# Side-chain preferences of a nanobody against FilI

The target is the methanogenesis regulatory histidine kinase FilI of Methanothrix harundinacea.

Target sequence: RDRLLSASAAASYSLLVNYDIDQIIIDVLQLLGEAVEADRAYIFENQTVDGEVLMSQRYEWTKGEVEPQINNPVLQSLPYHPDSSTFYEIISRGRPYVGLVKDLPESERAYLAPQGIVSILIVPIFVEDRLWGFIGFDDCHRERFWSNGEISVLQVAAGSIGGAFIR

Starting nanobody, numbered sequentially along the chain: DVQLVESGGGLVQPGGSLRLSCAASGFTFSRYHMGWFRQAPGKEREFIGVISASGGTTEYEVSEKGRFTISRDNSKNTLYLQMNSLRPEDTAVYYCAASRKWTSYHEYDYWGQGTLVTVSS

In silico complex, binder last:
Amino acid sequence: RDRLLSASAAASYSLLVNYDIDQIIIDVLQLLGEAVEADRAYIFENQTVDGEVLMSQRYEWTKGEVEPQINNPVLQSLPYHPDSSTFYEIISRGRPYVGLVKDLPESERAYLAPQGIVSILIVPIFVEDRLWGFIGFDDCHRERFWSNGEISVLQVAAGSIGGAFIR
Amino acid sequence: DVQLVESGGGLVQPGGSLRLSCAASGFTFSRYHMGWFRQAPGKEREFIGVISASGGTTEYEVSEKGRFTISRDNSKNTLYLQMNSLRPEDTAVYYCAASRKWTSYHEYDYWGQGTLVTVSS
């Protein structure tokens, strides 16, 4: 936890003092991903098209040999599924979405399991009270437990990231 | 109609032990991770520990490791908390809770009504 607290503080500071947001976001994802020992860390942005909210992956960090998903076209302009109405309702209210992929609804398992994801944590990113998108962390090897303390620190980090996207 | 009913609370002297039980009904117990939480008067509810649906894995809040042991019996739909070396600071209402999520984040799906444990001379 001390590693995660230190990483979150460094990430928040970097987001405040740097102007090249694309590069600093990737550095932040690495810092946070390494601190929680995740296999993947990433950011999705929401967009509204014809009244439908869609999500697209914008940034990614991967640990070592883990297959990158940043160029996966399936993760662009992706609608929130009807079963993920629970997912959308949870994160749109500012709450983390967390668990083992085997425990998730089939529509989400069908999507997440082919990416090799065993355990997932999603923390929403708000900009001016609007759900801008989310930051996510994957464990591709273990049934990883996500503590309330880890989630709380990452919620603060997500707020700092949201602040950096105000443009 | 999901029910989680805690029992086994009561008054105990410092240094003593208690075993709490949580009887579950109305859902498939063996598919849920089961957790114990507690709330002292005037304090926020705090995580004690969780046991996986199969019973094969447990995770504890670090400060409670070594004194408290969580177990479950899926054939009896029952969750247990063994508490040893009790201190006055352990005085609280103890809750069991069920979740499909492997986490200590407090948004569990089902919650019990709680059982009071008082540790006092």
């Amino acid at each position: 936890r001390d590693r995660l607290l230190s990483a979150s503080a460094a990430a928040s500071y970097s987001l405040l003092v740097n102007y090249d947001i694309d590069q600093i976001i990737i550095d932040v994802l690495q810092l946070l991903g390494e601190a929680v020992e995740a296999d993947r860390a990433y950011i999705f942005e929401n967009q509204t098209v014809d009244g439908e909210v869609l999500m697209s992956q914008r940034y990614e960090w991967t640990k070592g040999e883990v297959e990158p998903q940043i160029n996966n076209p399936v993760l662009q302009s992706l609608p929130y599924h009807p079963d993920s109405s629970t997912f959308y309702e949870i994160i749109s209210r500012g709450r983390p979405y967390v668990g083992l992929v085997k425990d998730l609804p089939e529509s989400e398992r069908a999507y997440l399991a082919p990416q090799g994801i065993v355990s997932i944590l999603i923390v929403p990113i708000f900009v001016e009270d609007r759900l801008w998108g989310f930051i996510g962390f994957d464990d591709c090897h273990r049934e990883r437990f996500w503590s309330n303390g880890e989630i709380s620190v990452l919620q603060v980090a997500a707020g700092s990231i949201g602040g950096a996207f105000i443009r | 109609d999901v029910q989680l009913v805690e029992s086994g609370g009561g008054l105990v002297q410092p240094g003593g032990s208690l075993r709490l039980s949580c009887a579950a009904s109305g859902f498939t117990f063996s598919r849920y991770h089961m957790g114990w939480f507690r709330q002292a008067p005037g304090k926020e509810r705090e995580f004690i520990g969780v046991i996986s649906a199969s019973g094969g894995t447990t995770e504890y809040e670090v400060s409670e490791k070594g004194r408290f042991t969580i177990s479950r019996d899926n054939s009896k739909n029952t969750l247990y908390l063994q508490m040893n070396s009790l201190r006055p600071e352990d005085t609280a209402v103890y809750y069991c809770a069920a979740s499909r999520k492997w986490t200590s984040y407090h948004e569990y799906d089902y919650w019990g009504q709680g059982t009071l444990v008082t540790v006092s001379s």

All structures and binding effects here are computed predictions, plausible but unmeasured.

## Threonines in CDR2 and CDR3

The first variant changes binder Thr57 to Asn and Thr103 to Asn. Neither threonine has assignable contacts, because the starting design cannot be placed reliably on the target. The variant probably scores below the start, and its equally uncertain placement offers no explanation. The start remains the template, the best design so far and the basis for further edits.

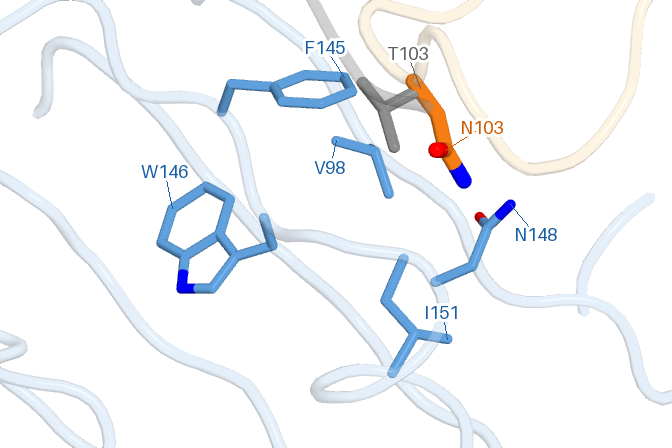
Thr103 to Asn near target Val98, Phe145 and Trp146, with the old side chain gray, the new one orange and target residues blue. The close-ups each come from a single predicted structure, whose polar contacts are dashed; the description keeps to bonds found in a majority of the models.

Next, Thr57 to Asn is paired with Thr103 to Trp. This combination is predicted to impair binding, though with some doubt. Again no dependable structure suggests a cause, and both threonines stay.

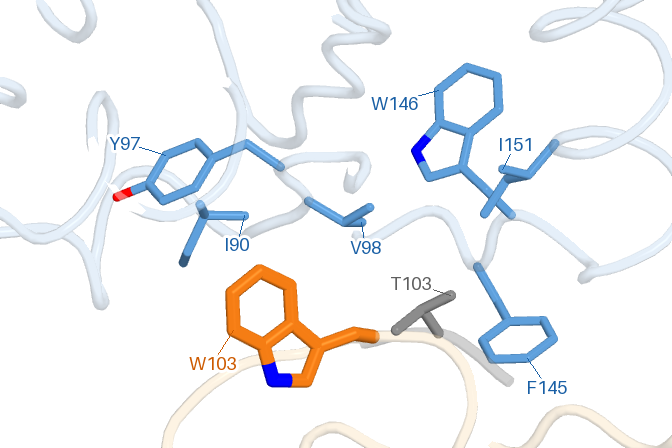
Thr103 to Trp, with target Ile90, Val98 and Trp146.

## The surface around target Phe145

Two CDR2 edits follow, Thr57 to Ser and Glu59 to Tyr, still without known prior contacts. The variant scores far above the template and replaces it. Binder Tyr59 packs against target Phe145, while Ser57 grazes target Glu143. An aromatic ring plausibly suits the phenylalanine better than a carboxylate does, although the two edits are not separated.

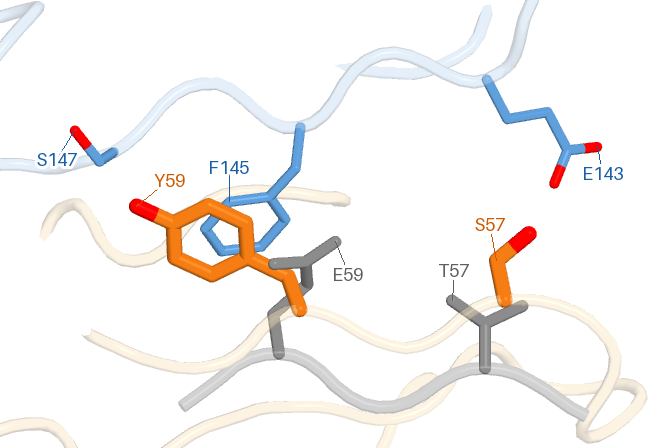
Glu59 to Tyr and Thr57 to Ser, with target Glu143, Phe145 and Ser147.

In this template, His33 of CDR1 hydrogen-bonds to target Asp103, and Val50 of CDR2 rests against target Phe145. Changing His33 to Lys and Val50 to Trp is predicted to diminish binding sharply. The binder loses its defined position, and neither edit is kept. Tryptophan may crowd the phenylalanine, or flexible lysine may fail to reproduce the histidine's bond.

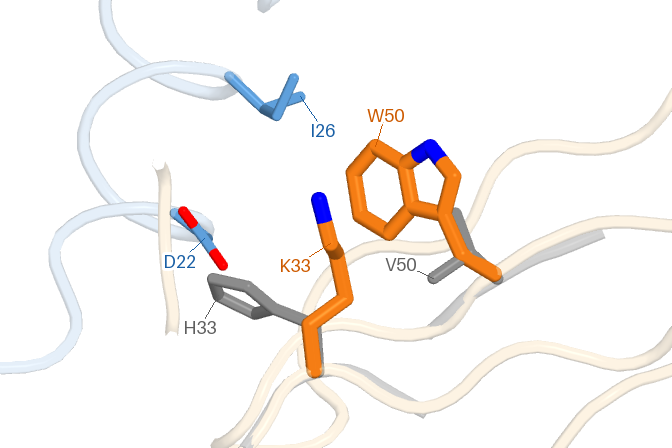
His33 to Lys and Val50 to Trp, with the old binder overlaid on the new pose beside target Asp22 and Ile26.

Val50 to Ala is then combined with Ser104 to Asp in CDR3. Both old residues touch target Phe145, and the serine also hydrogen-bonds to the backbones of target Trp146 and Asn148. The result is expected to be a stronger binder and becomes the template. Both new residues still meet the phenylalanine. Asp104 loses the bond to target Trp146 but keeps the other, and adds packing against target Ser147 and Asn148. This broader contact may help, as may the smaller side chain at position 50.

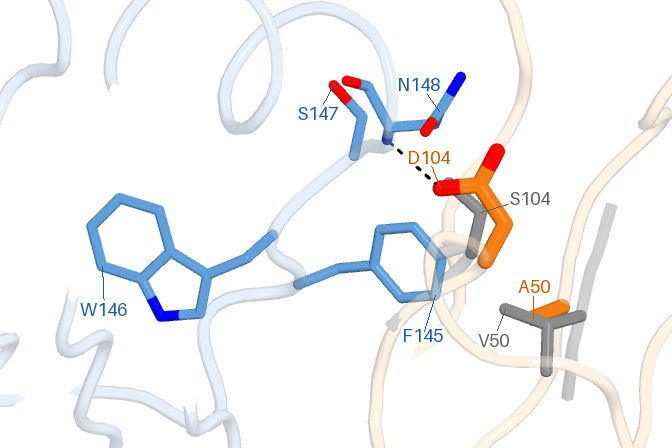
Ser104 to Asp and Val50 to Ala, with target Phe145, Trp146, Ser147 and Asn148.

Another variant couples His33 to Lys with Ser52 to His, replacing the partner of target Asp103 and a CDR2 serine that only brushes target Glu143. It scores far below the template, with no reliable placement. Losing the histidine's bond could be responsible, but so could the added bulk at position 52.

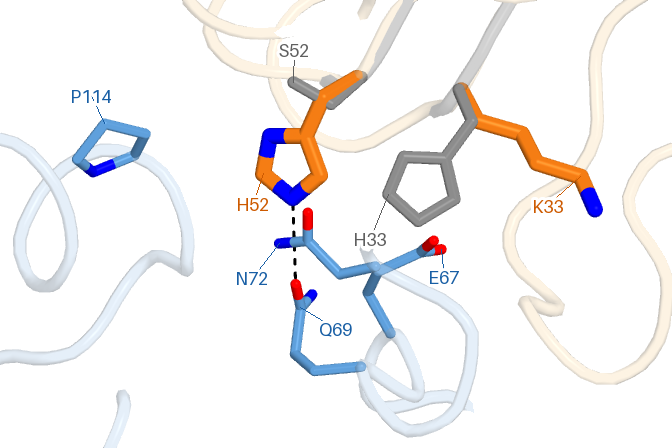
Ser52 to His and His33 to Lys, with the old binder overlaid on the new pose near target Glu67, Gln69, Asn72 and Pro114.

Binder Trp102 lies against target Leu100 and Phe145 and hydrogen-bonds to the backbone of target Glu143. The single edit Trp102 to Tyr is predicted to impair binding severely, leaving the complex ill-defined. Aromatic character alone seems insufficient: the indole probably supplies a breadth and a bonding geometry that tyrosine cannot match.

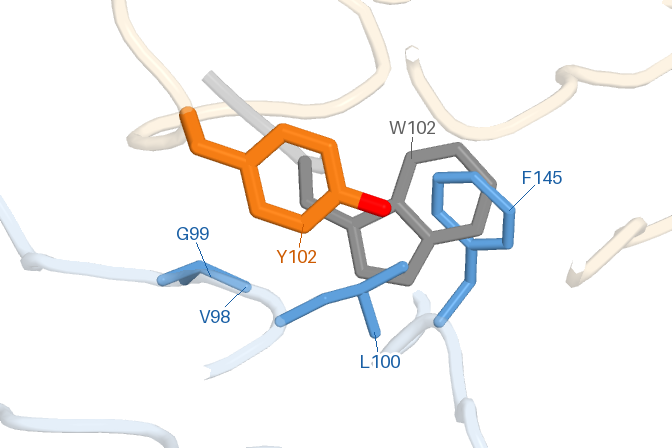
Trp102 to Tyr, with the old binder superimposed on the new pose beside target Val98, Leu100 and Phe145.

Ala50 to Thr alters another neighbour of target Phe145. A much weaker binder is expected, and no trustworthy contacts emerge. Since the similarly sized valine allows a defined interface, bulk alone is an unlikely cause. Threonine's hydroxyl may be poorly accommodated beside the nonpolar ring.

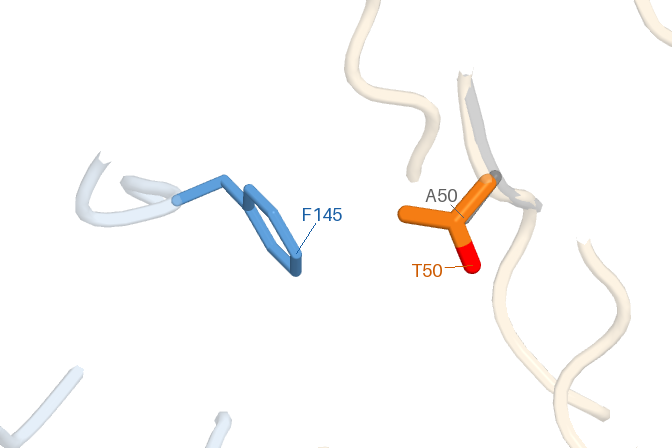
Ala50 to Thr, with target Phe145.

## CDR3 along target Trp146 to Asn148

The following variant changes Thr103 to Val and Asp104 to Ser. The threonine touches target Val98 and bonds to the backbone of target Trp146, while the aspartate contacts target Phe145, Ser147 and Asn148. Together the edits are predicted to diminish binding greatly. Val103 preserves the packing but loses the hydrogen bond, and Ser104 bonds to target Asn148 but packs less widely.

Other contacts shift too. Binder Tyr105 loses its contacts with target Pro96, Ile151 and Gln155, His106 gains contact with target Asn148, and Lys101 approaches the like-charged target Arg95. Because Ser104 occurs in earlier templates, the missing threonine hydroxyl is a reasonable suspect, though it is not tested alone.

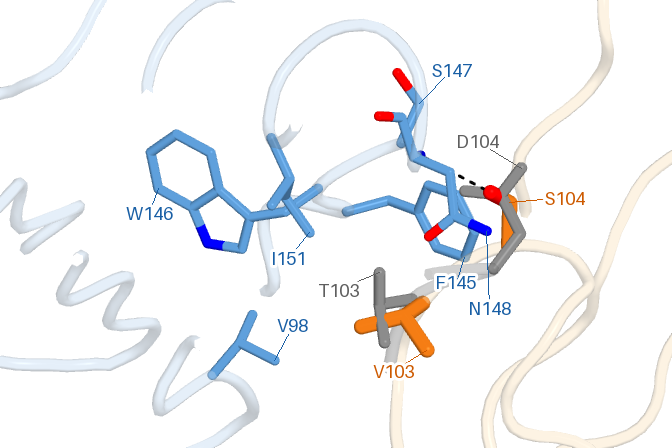
Asp104 to Ser and Thr103 to Val, with target Val98, Trp146, Ser147 and Asn148.

On the unchanged template, Asp104 to Arg replaces the residue that bonds to the backbone of target Asn148. The variant scores far below the template and cannot be positioned with confidence. Both serine and aspartate fit here, suggesting that arginine is too long for this loop or that its positive charge is unsuitable.

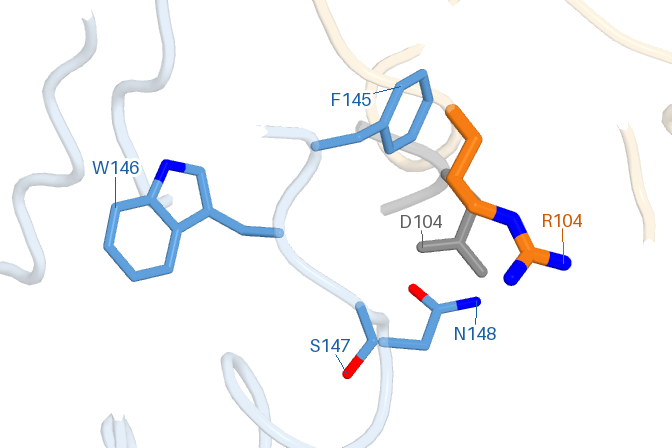
Asp104 to Arg, with target Phe145, Trp146, Ser147 and Asn148.

## The target segment from Arg95 to Asp103

Three binder edits come together: Ala53 to Asp, Arg100 to Lys and His106 to Tyr. Beforehand, Ala53 has no consistent partner, Arg100 skims target Asp103, and His106 hydrogen-bonds to target Arg95 and the backbone of target Pro96, also packing against that proline. The set is predicted to boost binding, and all three edits enter the template.

Asp53 forms a salt bridge with target Lys102, although it also lies near the negative target Asp103. Tyr106 gives up the bond to the arginine but retains the backbone bond and spreads across target Arg95, Pro96 and Val98. Lys100 remains peripheral. The charge pair and the larger ring are both plausible contributors.

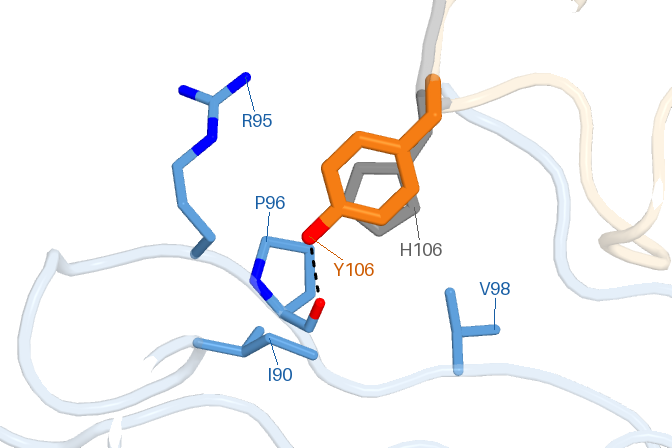
His106 to Tyr, with target Ile90, Arg95, Pro96 and Val98.

## Contacts with target Leu100, Asp103 and Phe145

A further variant carries Tyr59 to Ile, Lys100 to Arg and Trp102 to Lys. In the template, Tyr59 meets target Phe145 and Ser147, Lys100 lightly contacts target Asp103, and Trp102 spans target Leu100 and Phe145. This variant is expected to be a far weaker binder, and its placement is uncertain. Arg100 is tolerated in earlier templates, so losing the aromatic rings is the likelier cause.

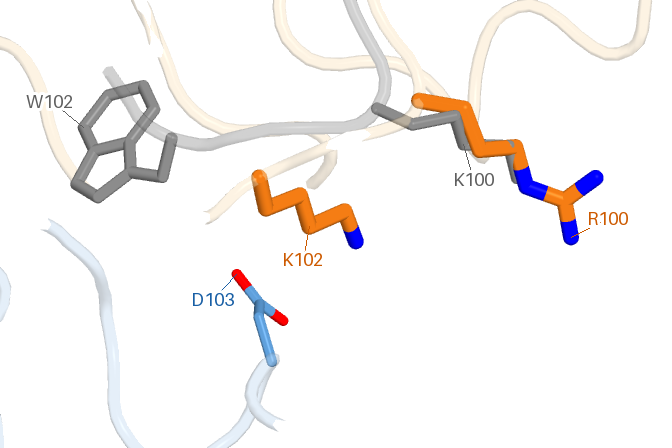
Trp102 to Lys and Lys100 to Arg, with the old binder overlaid on the new pose near target Asp103.

Tyr59 to Val and Trp102 to Glu replace the same two partners of target Phe145. Binding is predicted to be heavily impaired, with no settled arrangement. Neither charge at position 102 appears to substitute for the indole, though the edits at position 59 may share responsibility.

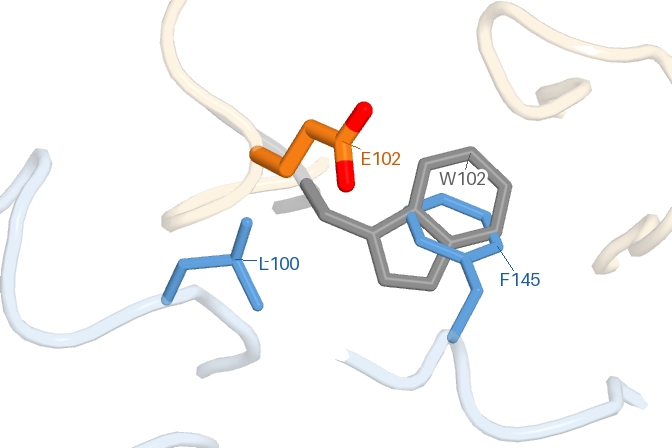
Trp102 to Glu, with the old binder superimposed on the new pose beside target Leu100 and Phe145.

His33 to Val with Trp102 to Lys leaves Tyr59 intact, while replacing the partners of target Asp103 and Leu100. This variant also scores far below the template and yields no dependable contacts. Valine's side chain cannot hydrogen-bond, and removing the indole may be damaging enough by itself, as the tyrosine variant suggests.

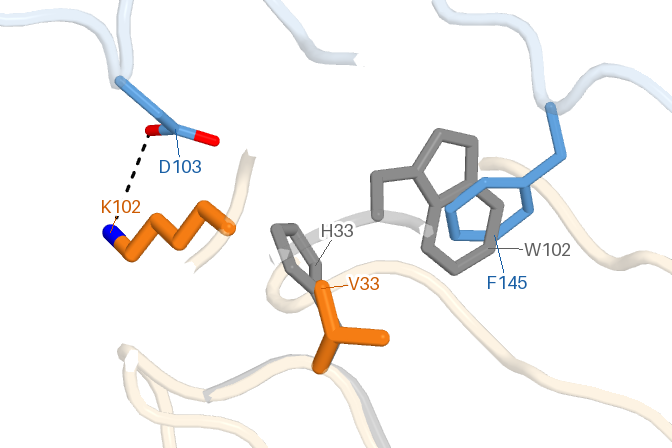
Trp102 to Lys and His33 to Val, with the old binder overlaid on the new pose near target Asp103 and Phe145.

## The whole interface

The best design scores far above the start and has a confidently predicted interface. It carries Val50 to Ala, Ala53 to Asp, Thr57 to Ser, Glu59 to Tyr, Arg100 to Lys, Ser104 to Asp and His106 to Tyr.

Final sequence: DVQLVESGGGLVQPGGSLRLSCAASGFTFSRYHMGWFRQAPGKEREFIGAISDSGGSTYYEVSEKGRFTISRDNSKNTLYLQMNSLRPEDTAVYYCAASKKWTDYYEYDYWGQGTLVTVSS

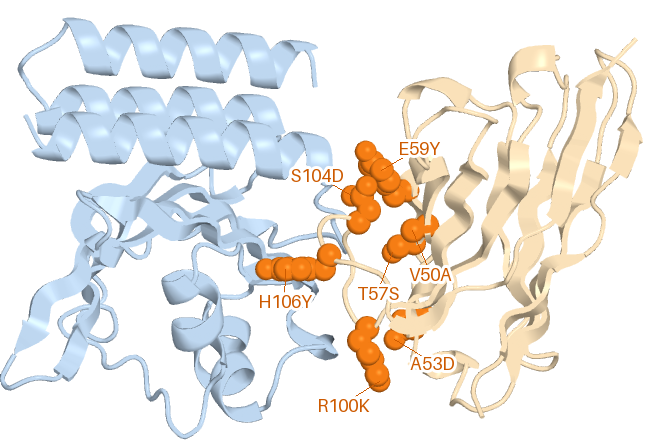
The final complex, with the target pale blue, the binder pale orange and side chains that differ from the start as orange spheres.

The predictions favor surrounding target Phe145 with binder Phe47, Tyr59, Trp102 and a small nonpolar residue at position 50. In CDR3, they favor short polar residues, Thr103 and Asp104, bonded to the target backbone, followed by Tyr105 reaching target Ile151 and Gln155 and Tyr106 covering target Pro96. Polar pairs complete the modelled site: His33 with target Asp103, Asp53 with target Lys102, and Ser57 with target Glu143.

The clearest edits to avoid are replacing Trp102, even with tyrosine, and placing threonine at position 50 or arginine at 104. Replacing His33, Tyr59 or Thr103 also looks unfavorable, although that evidence comes only from combined edits.